The target is the peptidoglycan hydrolase-like protein with peptidoglycan-binding domain from Bacillaceae, possibly a single domain of it, and the binder is a nanobody; residues are numbered sequentially along each chain.

Target sequence: MILRHGDRGKNVEQLQEDLLTLGENLPNYGADGHFGDETEAAVRSFQSRHNLHVDGVVGPETFGQIERLLAADEELYRVQVGAFSTRENAETIEEQLKNDGYDTYIVKG

Starting nanobody: EVQLVESGGGLVQAGGSLRLSCAASGSIDGYGSARWYRQAPGKQRELVASIRFSGKKEYVDSVKGRFTISRDNAENTLYLQMNSLKPEDTAVYYCWDASVLYYDDDYWGQGTQVTVSS

The predicted pose of the binder on its target:
């Protein structure tokens, strides 16, 4: 399946909901089931953030990344404990939490 | 041409069980979710449960622990097992499927009526 500008339907609505869940923006129309300029911009932003080919077209590679991110999210309830300007400061907190028996993960964003 | 056909509804006493089915006639893609919605008289259609192609399931709080969504990919059939039914579950139940090839974004089936008597 490939979704691109001009497409519409339940497949597009699902894509739009997933993009919103993953932190993209659809400020004017939301998940309305219509693949317009706003949705293409969100797809290009998603592709850029995840080092995919940036073409605004959602094919197997982009769908695969979306599913991988959503599968990781659904396995865990995540608590972000801070945001730091240096990796060293983040790693200091991570080490403390790991010593207390928590599994931790650092995201650069 | 995609068709979604709901069945399995009926009249049941409170505390009873029903199993709803939704047959999809299109091809299933490896992406997206299938869902059950319900609509009681005078109310808006509401999400009840969803299942992603990956198998991840989600439920509205009022049905958690009582309803189970499942999918038979070989038969292209979505199910809702409803246990411990309450009068407030009375509604027409509809399926929704984003993993099937699309032809019309406004399409809803006729639904299947569930009536739970006290």
């Amino acid at each position: 399946m490939i979704l691109r500008h001009g497409d519409r339907g339940k497949n597009v609505e699902q894509l739009q909901e997933d993009l919103l869940t993953l932190g993209e923006n659809l400020p004017n129309y939301g998940a309305d089931g219509h693949f317009g300029d706003e949705t293409e911009a969100a797809v290009r932003s998603f592709q850029s953030r995840h080092n995919l080919h940036v073409d605004g077209v959602v094919g197997p590679e982009t769908f695969g990344q979306i599913e991988r991110l959503l599968a990781a999210d659904e396995e865990l309830y995540r608590v972000q404990v801070g945001a730091f300007s240096t990796r060293e400061n983040a790693e200091t907190i991570e080490e403390q939490l790991k010593n207390d028996g928590y599994d931790t993960y650092i995201v650069k964003g | 041409e995609v068709q979604l056909v709901e069945s399995g509804g009926g009249l049941v006493q409170a505390g009873g069980s029903l199993r709803l089915s939704c047959a999809a006639s299109g091809s299933i893609d490896g992406y997206g979710s299938a869902r059950w919605y319900r609509q009681a008289p005078g109310k808006q259609r509401e999400l009840v449960a969803s299942i992603r192609f990956s198998g991840k399931k989600e439920y509205v709080d009022s049905v958690k622990g009582r309803f189970t969504i499942s999918r038979d990919n070989a038969e292209n059939t979505l199910y809702l097992q409803m246990n411990s039914l309450k009068p407030e579950d009375t509604a027409v139940y509809y399926c929704w499927d984003a993993s099937v090839l699309y032809y019309d974004d406004d399409y809803w089936g006729q639904g299947t009526q569930v009536t739970v008597s006290s």

Every structure and every verdict on binding here is computed from a modeled interface, not measured.

The first variant carries K56->F. K56 lies in the binder's second CDR loop, where it rests against E74, in a loop of the target. By prediction, this is probably a much worse binder, and the starting design remains the best design so far. The model settles on no reliable placement for F56. Phenylalanine gives up the positive charge beside E74, but the contacts alone do not explain so large a drop.

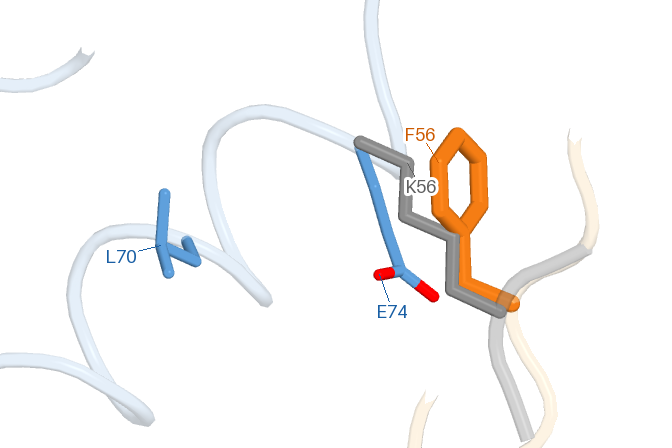
K56->F laid onto the earlier design's pose, with the old side chain gray, the new one orange and target residues L70 and E74 blue. Throughout, dashed lines are the polar contacts of just the one model drawn; some don't hold up in repeat predictions, and the text doesn't count them.

The next variant combines G32->N + W96->Y + D105->E. In the first CDR, G32 makes a backbone hydrogen bond to the target's E67. In the third, W96 packs against K10 and E13, while D105 only grazes R8, G9 and K10. With these edits introduced, the predicted verdict for binding is severe impairment, so the trio is dropped. No trustworthy pose emerges. Tyrosine offers a smaller aromatic surface than tryptophan, which may contribute, but the three edits cannot be separated.

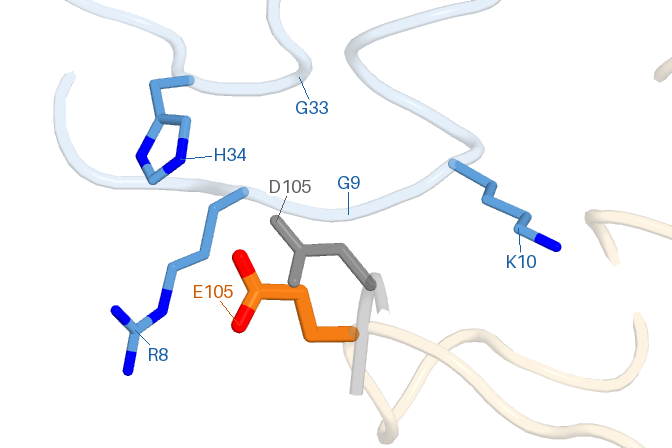
D105->E beside target residues R8, G9, K10, G33 and H34.

S33->N + S54->P + S99->G comes next. S33 hydrogen-bonds to the target's Q14 through both its backbone and its side chain; S54 and S99 have only marginal contact, with E67 and N11 respectively. Relative to the best design so far, the variant seems, in the model, to strongly disfavor complex formation, and the start is retained. Its contacts cannot be assigned with confidence. Asparagine is larger than serine and may fit less well beside Q14, though the other two edits share the suspicion.

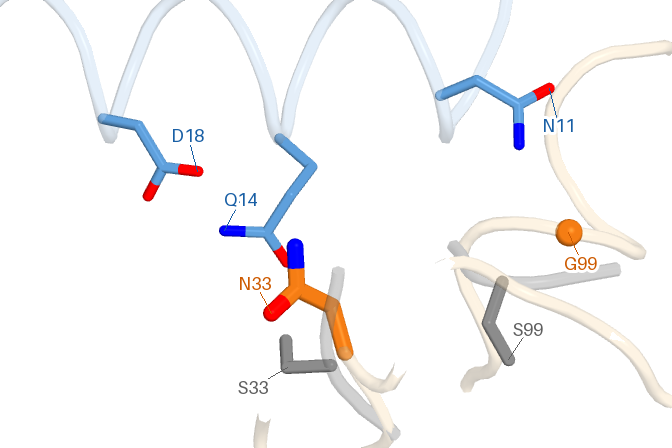
S33->N and S99->G laid onto the earlier design's pose, with target residues N11, Q14 and D18.

Another variant changes the same serine differently: S33->R + S54->D + Y102->T. S33 has its paired hydrogen bonds to Q14, S54 sits at the margin near E67, and Y102, in the third CDR, lightly touches K10 and N11. When these edits are modeled, the complex is heavily destabilized, and none is carried forward. The model offers no dependable interface. One plausible factor is D54, which brings a negative charge toward the negative E67, but the result belongs to the group.

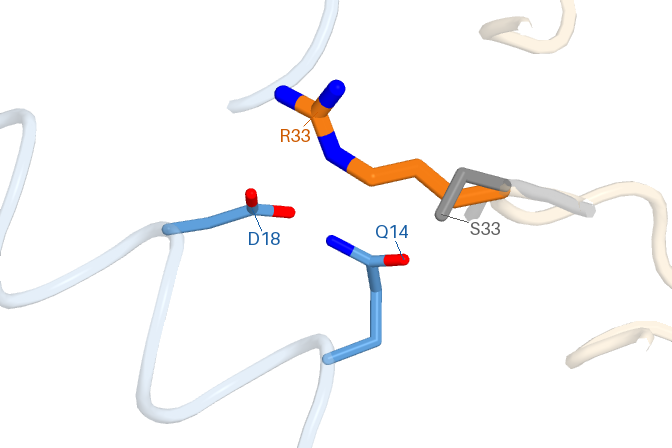
S33->R laid onto the earlier design's pose, with target residues Q14 and D18.

The variant G32->A + R35->S + Y102->L touches three contact positions. G32 bonds to E67 through its backbone, R35 forms a salt bridge with E17 and a hydrogen bond to Q14, and Y102 brushes K10 and N11. In this variant, the predicted interaction with the target is greatly weakened, and the start still stands. The new residues have no securely modeled contacts. Serine cannot replace arginine's positive charge opposite E17, a likely cost, although the companion edits may also matter.

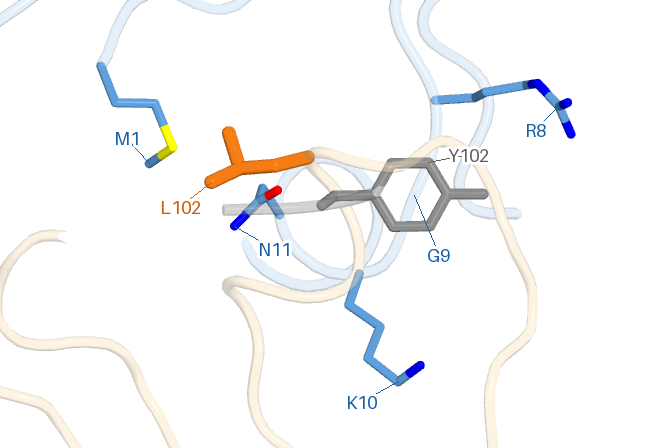
Y102->L laid onto the earlier design's pose, with target residues M1, R8, G9, K10 and N11.

G32->W is tried alone. Glycine has no side chain, and at this position its backbone hydrogen-bonds to E67, in a target helix. It would seem that G32->W leaves the predicted affinity much lower, so G32 stays. The model loses its confidence in how the partners meet. Because this is a single edit, the loss can be tied to it, and the likely reason is size: tryptophan puts a large side chain where there was none.

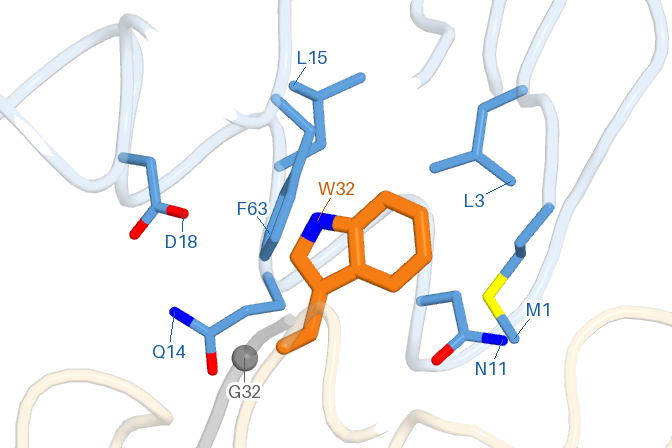
G32->W beside target residues M1, L3, N11, Q14, L15, D18 and F63.

The next variant is D29->E + K56->F + Y107->G. The side chain of D29 hydrogen-bonds to the backbone of the target's M1 and also packs on that residue; K56 lies against E74; Y107 makes a backbone hydrogen bond to K10. By prediction, this is probably a better binder, and all three edits enter the best design so far. E29 keeps both contacts with M1, and G107 keeps the backbone bond to K10. F56 now packs on L76 as well as E74, a nonpolar contact that may help. Since K56->F fails alone, its value appears to depend on at least one of its companions.

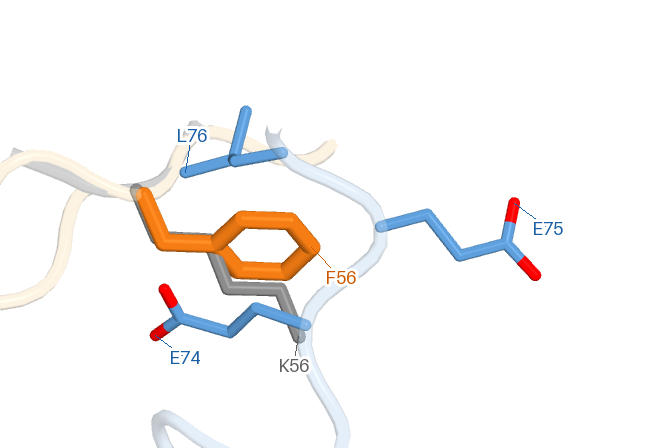
K56->F with the old binder laid onto the new pose, and target residues E74, E75 and L76.

On this new background, F53->I is tested alone. F53 is in the second CDR and has no lasting contact with the target. With the edit introduced, the predicted verdict for binding is severe impairment, and F53 is kept. I53 has no reliable modeled placement. Isoleucine is nonpolar like phenylalanine but lacks the aromatic ring; with no steady contact to lose, the interface does not explain the result.

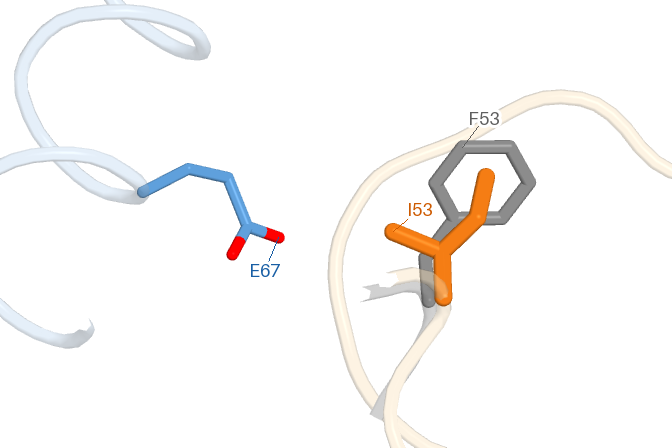
F53->I laid onto the earlier design's pose, with target residue E67.

F56->K restores the starting residue at position 56 while E29 and G107 remain. F56 packs on the target's E74 and L76. Relative to the best design so far, the edit seems, in the model, to strongly disfavor complex formation, so F56 stays. No confident contacts replace the old ones. Lysine's charge should suit E74, so charge matching is not the whole story; losing the aromatic packing near L76 may matter more on this background.

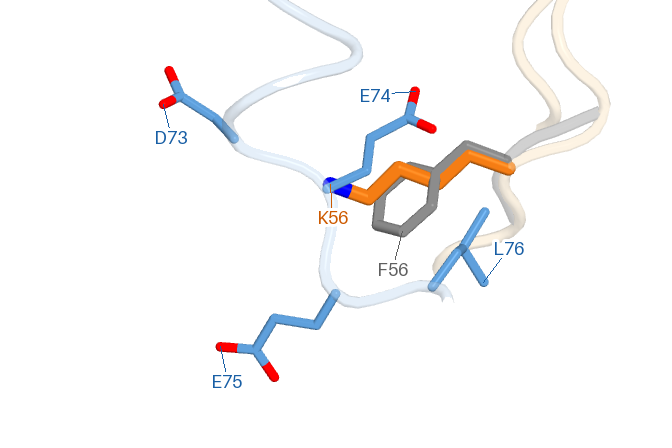
F56->K laid onto the earlier design's pose, with target residues D73, E74, E75 and L76.

R35->I + F56->Q + A98->V alters all three parts of the interface. R35 holds a salt bridge with E17, F56 packs on E74 and L76, and A98, in the third CDR, packs on K10 and Q14 while its backbone bonds to N11. When the trio is modeled, the complex is heavily destabilized, and the best design so far is unchanged. The pose is no longer dependable. Isoleucine cannot form the salt bridge with E17, which is a likely contributor but not an isolated cause.

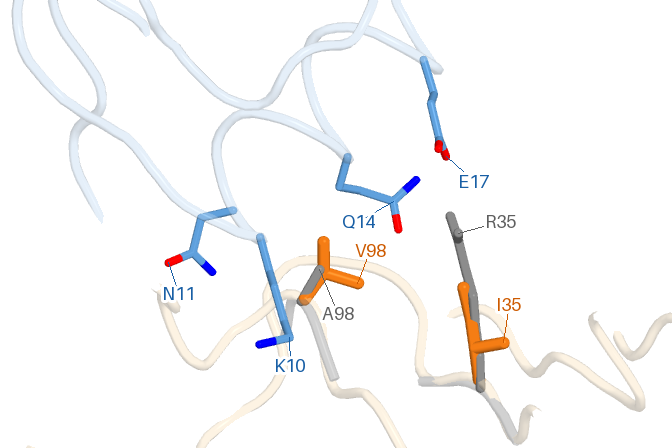
A98->V and R35->I laid onto the earlier design's pose, with target residues K10, N11, Q14 and E17.

Y31->M + G32->H + D105->W follows. Y31 packs broadly on the target's M1, Q14, L15, F63, I66 and E67 and hydrogen-bonds to D18. G32 bonds to E67 through its backbone, and D105 lies at the edge near G9 and K10. In this variant, the predicted interaction is greatly weakened, and the original three residues are kept. The model cannot place the new side chains with assurance. Methionine can fill nonpolar space but has no hydroxyl to bond with D18, one possible reason among three edits.

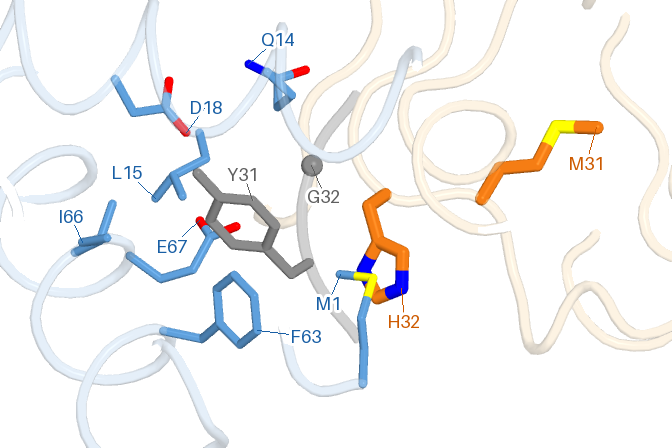
Y31->M and G32->H laid onto the earlier design's pose, with target residues M1, Q14, L15, D18, F63, I66 and E67.

A milder-looking set is E29->Q + Y31->F + G32->A. E29 contacts M1 by packing and by a side-chain hydrogen bond to its backbone, Y31 has its broad packing and its bond to D18, and G32 has its backbone bond to E67. It would seem that the set leaves predicted affinity much lower, and it is discarded. No firm pose remains. Phenylalanine keeps tyrosine's ring but loses the hydroxyl that can serve D18; whether that alone would suffice is unknown.

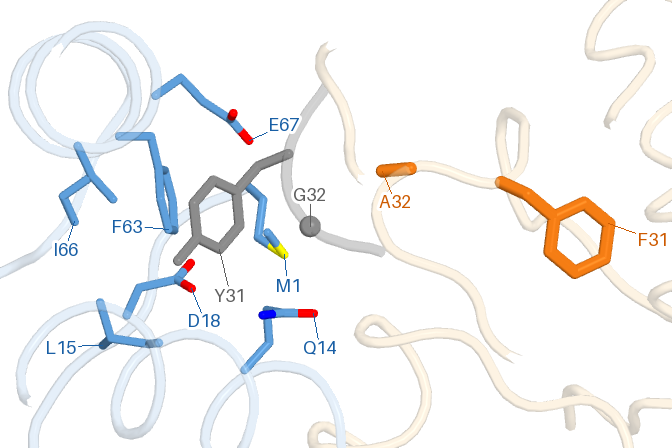
Y31->F and G32->A laid onto the earlier design's pose, with target residues M1, Q14, L15, D18, F63, I66 and E67.

S54->H is a single edit in the second CDR. S54 sits at the fringe of the interface, with slight contact to the target's E74, R78 and Y105. By prediction, this is probably a much worse binder, and the serine remains. H54 gains no contact the model can support. Histidine is considerably larger than serine, so crowding at this edge is a reasonable inference.

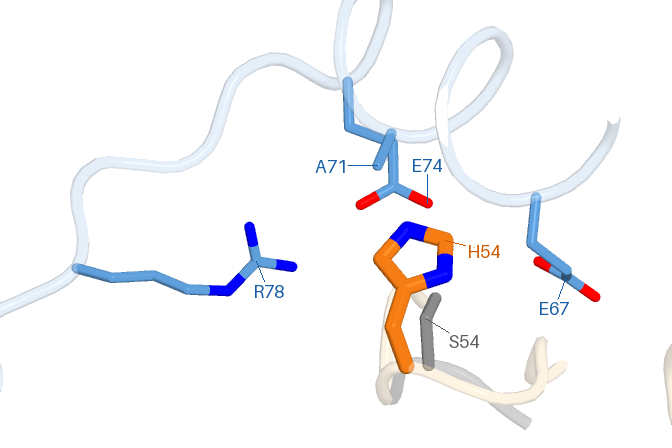
S54->H laid onto the earlier design's pose, with target residues E67, A71, E74 and R78.

E29->F + F56->K + G107->Y restores the starting residues at positions 56 and 107 but puts a new one at 29. E29 bonds to and packs on M1, F56 packs on E74 and L76, and G107 bonds to K10 through its backbone. With these edits introduced, the predicted verdict for binding is severe impairment, and the best design so far holds. The interface is not confidently modeled. Only F29 separates this variant from the starting design, so suspicion falls there: phenylalanine's side chain cannot hydrogen-bond to M1.

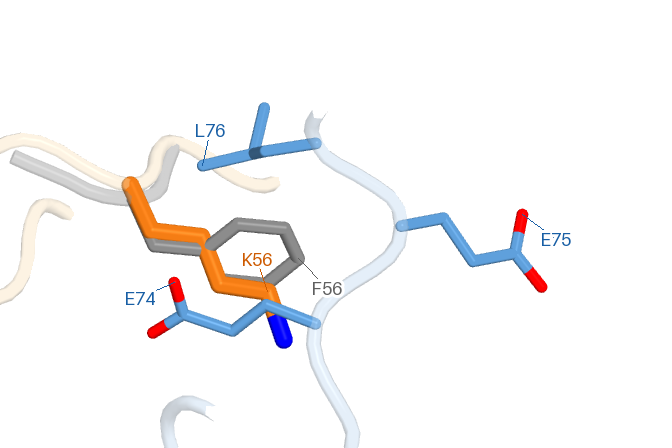
F56->K laid onto the earlier design's pose, with target residues E74, E75 and L76.

Y31->H + R35->K + W96->D edits three contact residues together. Y31 provides the broad packing and the bond to D18, R35 the salt bridge with E17, and W96 the packing on K10 and E13. Relative to the best design so far, the variant seems, in the model, to strongly disfavor complex formation, and it is set aside. None of the replacements has a secure pose. Aspartate swaps a large aromatic surface for a negative charge near the negative E13, a probable but unisolated cost.

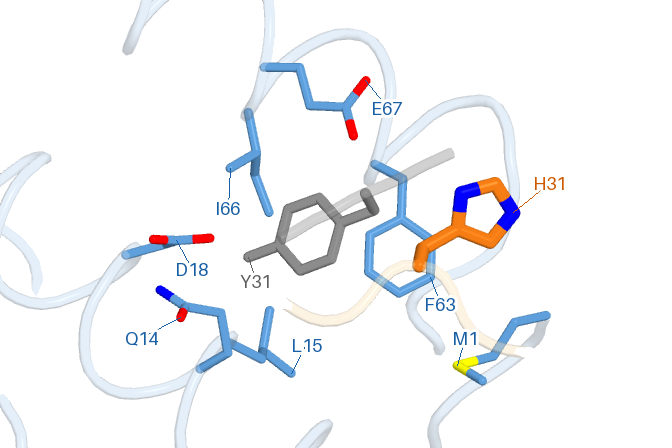
Y31->H beside target residues M1, Q14, L15, D18, F63, I66 and E67.

G107->W is made alone in the third CDR, where the backbone of G107 hydrogen-bonds to the target's K10. When it is modeled, the complex is heavily destabilized, so glycine stays. W107 has no dependable contact. Its bulk is the likely problem on this background, although the starting design did accommodate a tyrosine here.

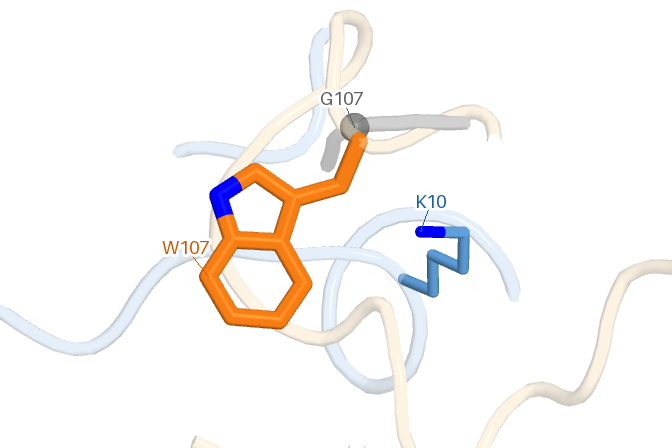
G107->W laid onto the earlier design's pose, with target residue K10.

L101->K is another single edit in the third CDR. L101 packs on M1, in a loop at the start of the target. In this variant, the predicted interaction is strengthened, and K101 joins the best design so far. K101 still packs on M1, while Y31 elsewhere loses its own contact with that residue. Lysine's long chain can preserve nonpolar contact despite its charge, which may explain why the swap is tolerated; the contacts do not show where the gain comes from.

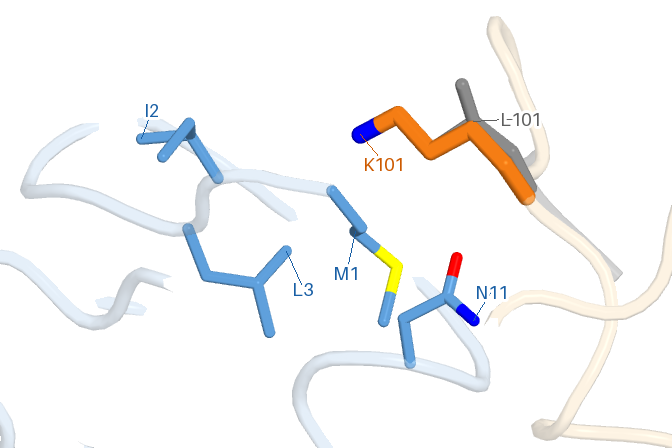
L101->K beside target residues M1, I2, L3 and N11.

I28->V + F53->I + V100->I trades nonpolar residues for nonpolar residues. I28 has no steady target contact, F53 barely reaches E67, and V100 makes a backbone hydrogen bond to N11. It would seem that the trio leaves predicted affinity higher, and all three edits are adopted. I53 now packs on E67, and I100 keeps its bond. Elsewhere, the side chain of Y31 gains a bond to the backbone of Q14, and D106 packs on G9 and bonds to the backbone of K10. These added contacts may account for the gain, but no single edit can claim it. F53->I failed alone on an earlier background, so its effect depends on context.

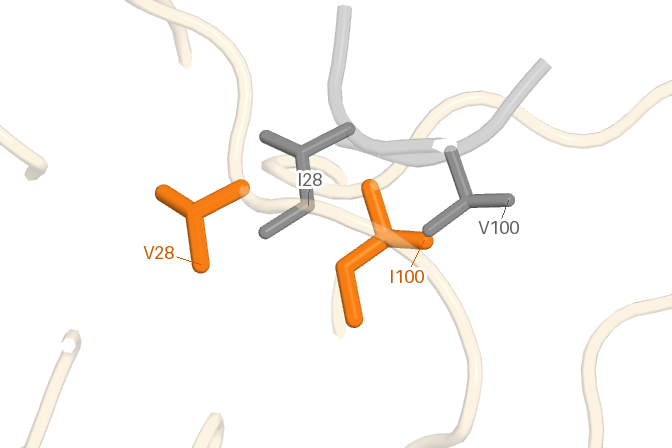
V100->I and I28->V, with no target residue close enough to be drawn.

This last variant is the best overall, and it is predicted to be far better than the starting design.

Final nanobody: EVQLVESGGGLVQAGGSLRLSCAASGSVEGYGSARWYRQAPGKQRELVASIRISGFKEYVDSVKGRFTISRDNAENTLYLQMNSLKPEDTAVYYCWDASIKYYDDDGWGQGTQVTVSS

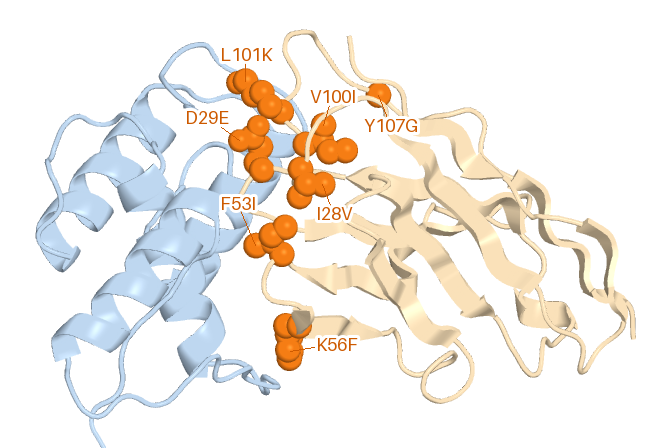
The whole final complex, with the target pale blue, the binder pale orange and the side chains that differ from the start shown as orange spheres.

The predictions favor a binder that covers the target's helical surface around Q14, D18, F63 and E67 and also reaches the loops at M1 and R8 to G9. Y31 is central: its ring meets the nonpolar patch and its hydroxyl suits polar neighbors, and methionine, phenylalanine and histidine all appear only in failed groups. Position 32 favors glycine; tryptophan fails there alone, and smaller replacements fail in company. S33 suits Q14. R35 and R52 supply positive charge to E17, D18 and E67, and the groups that replace R35 all fail, even the one with lysine.

At position 29, an acidic side chain serves the backbone of M1. W96 offers aromatic surface to K10 and E13, A98 and I100 hold N11, and K101 is favored over leucine beside M1. D105 and D106 place negative charge near R8 and K10. Small S54 is best left alone, since histidine fails there by itself. Positions 53, 56 and 107 call for caution: phenylalanine at 56 and isoleucine at 53 each fail alone yet belong to winning combinations, and glycine at 107 is favored only on the later background. What to avoid, then, is bulk at 32 and 54, loss of the charges that face the target's acidic helices, and the assumption that an edit judged in one background will behave the same in another.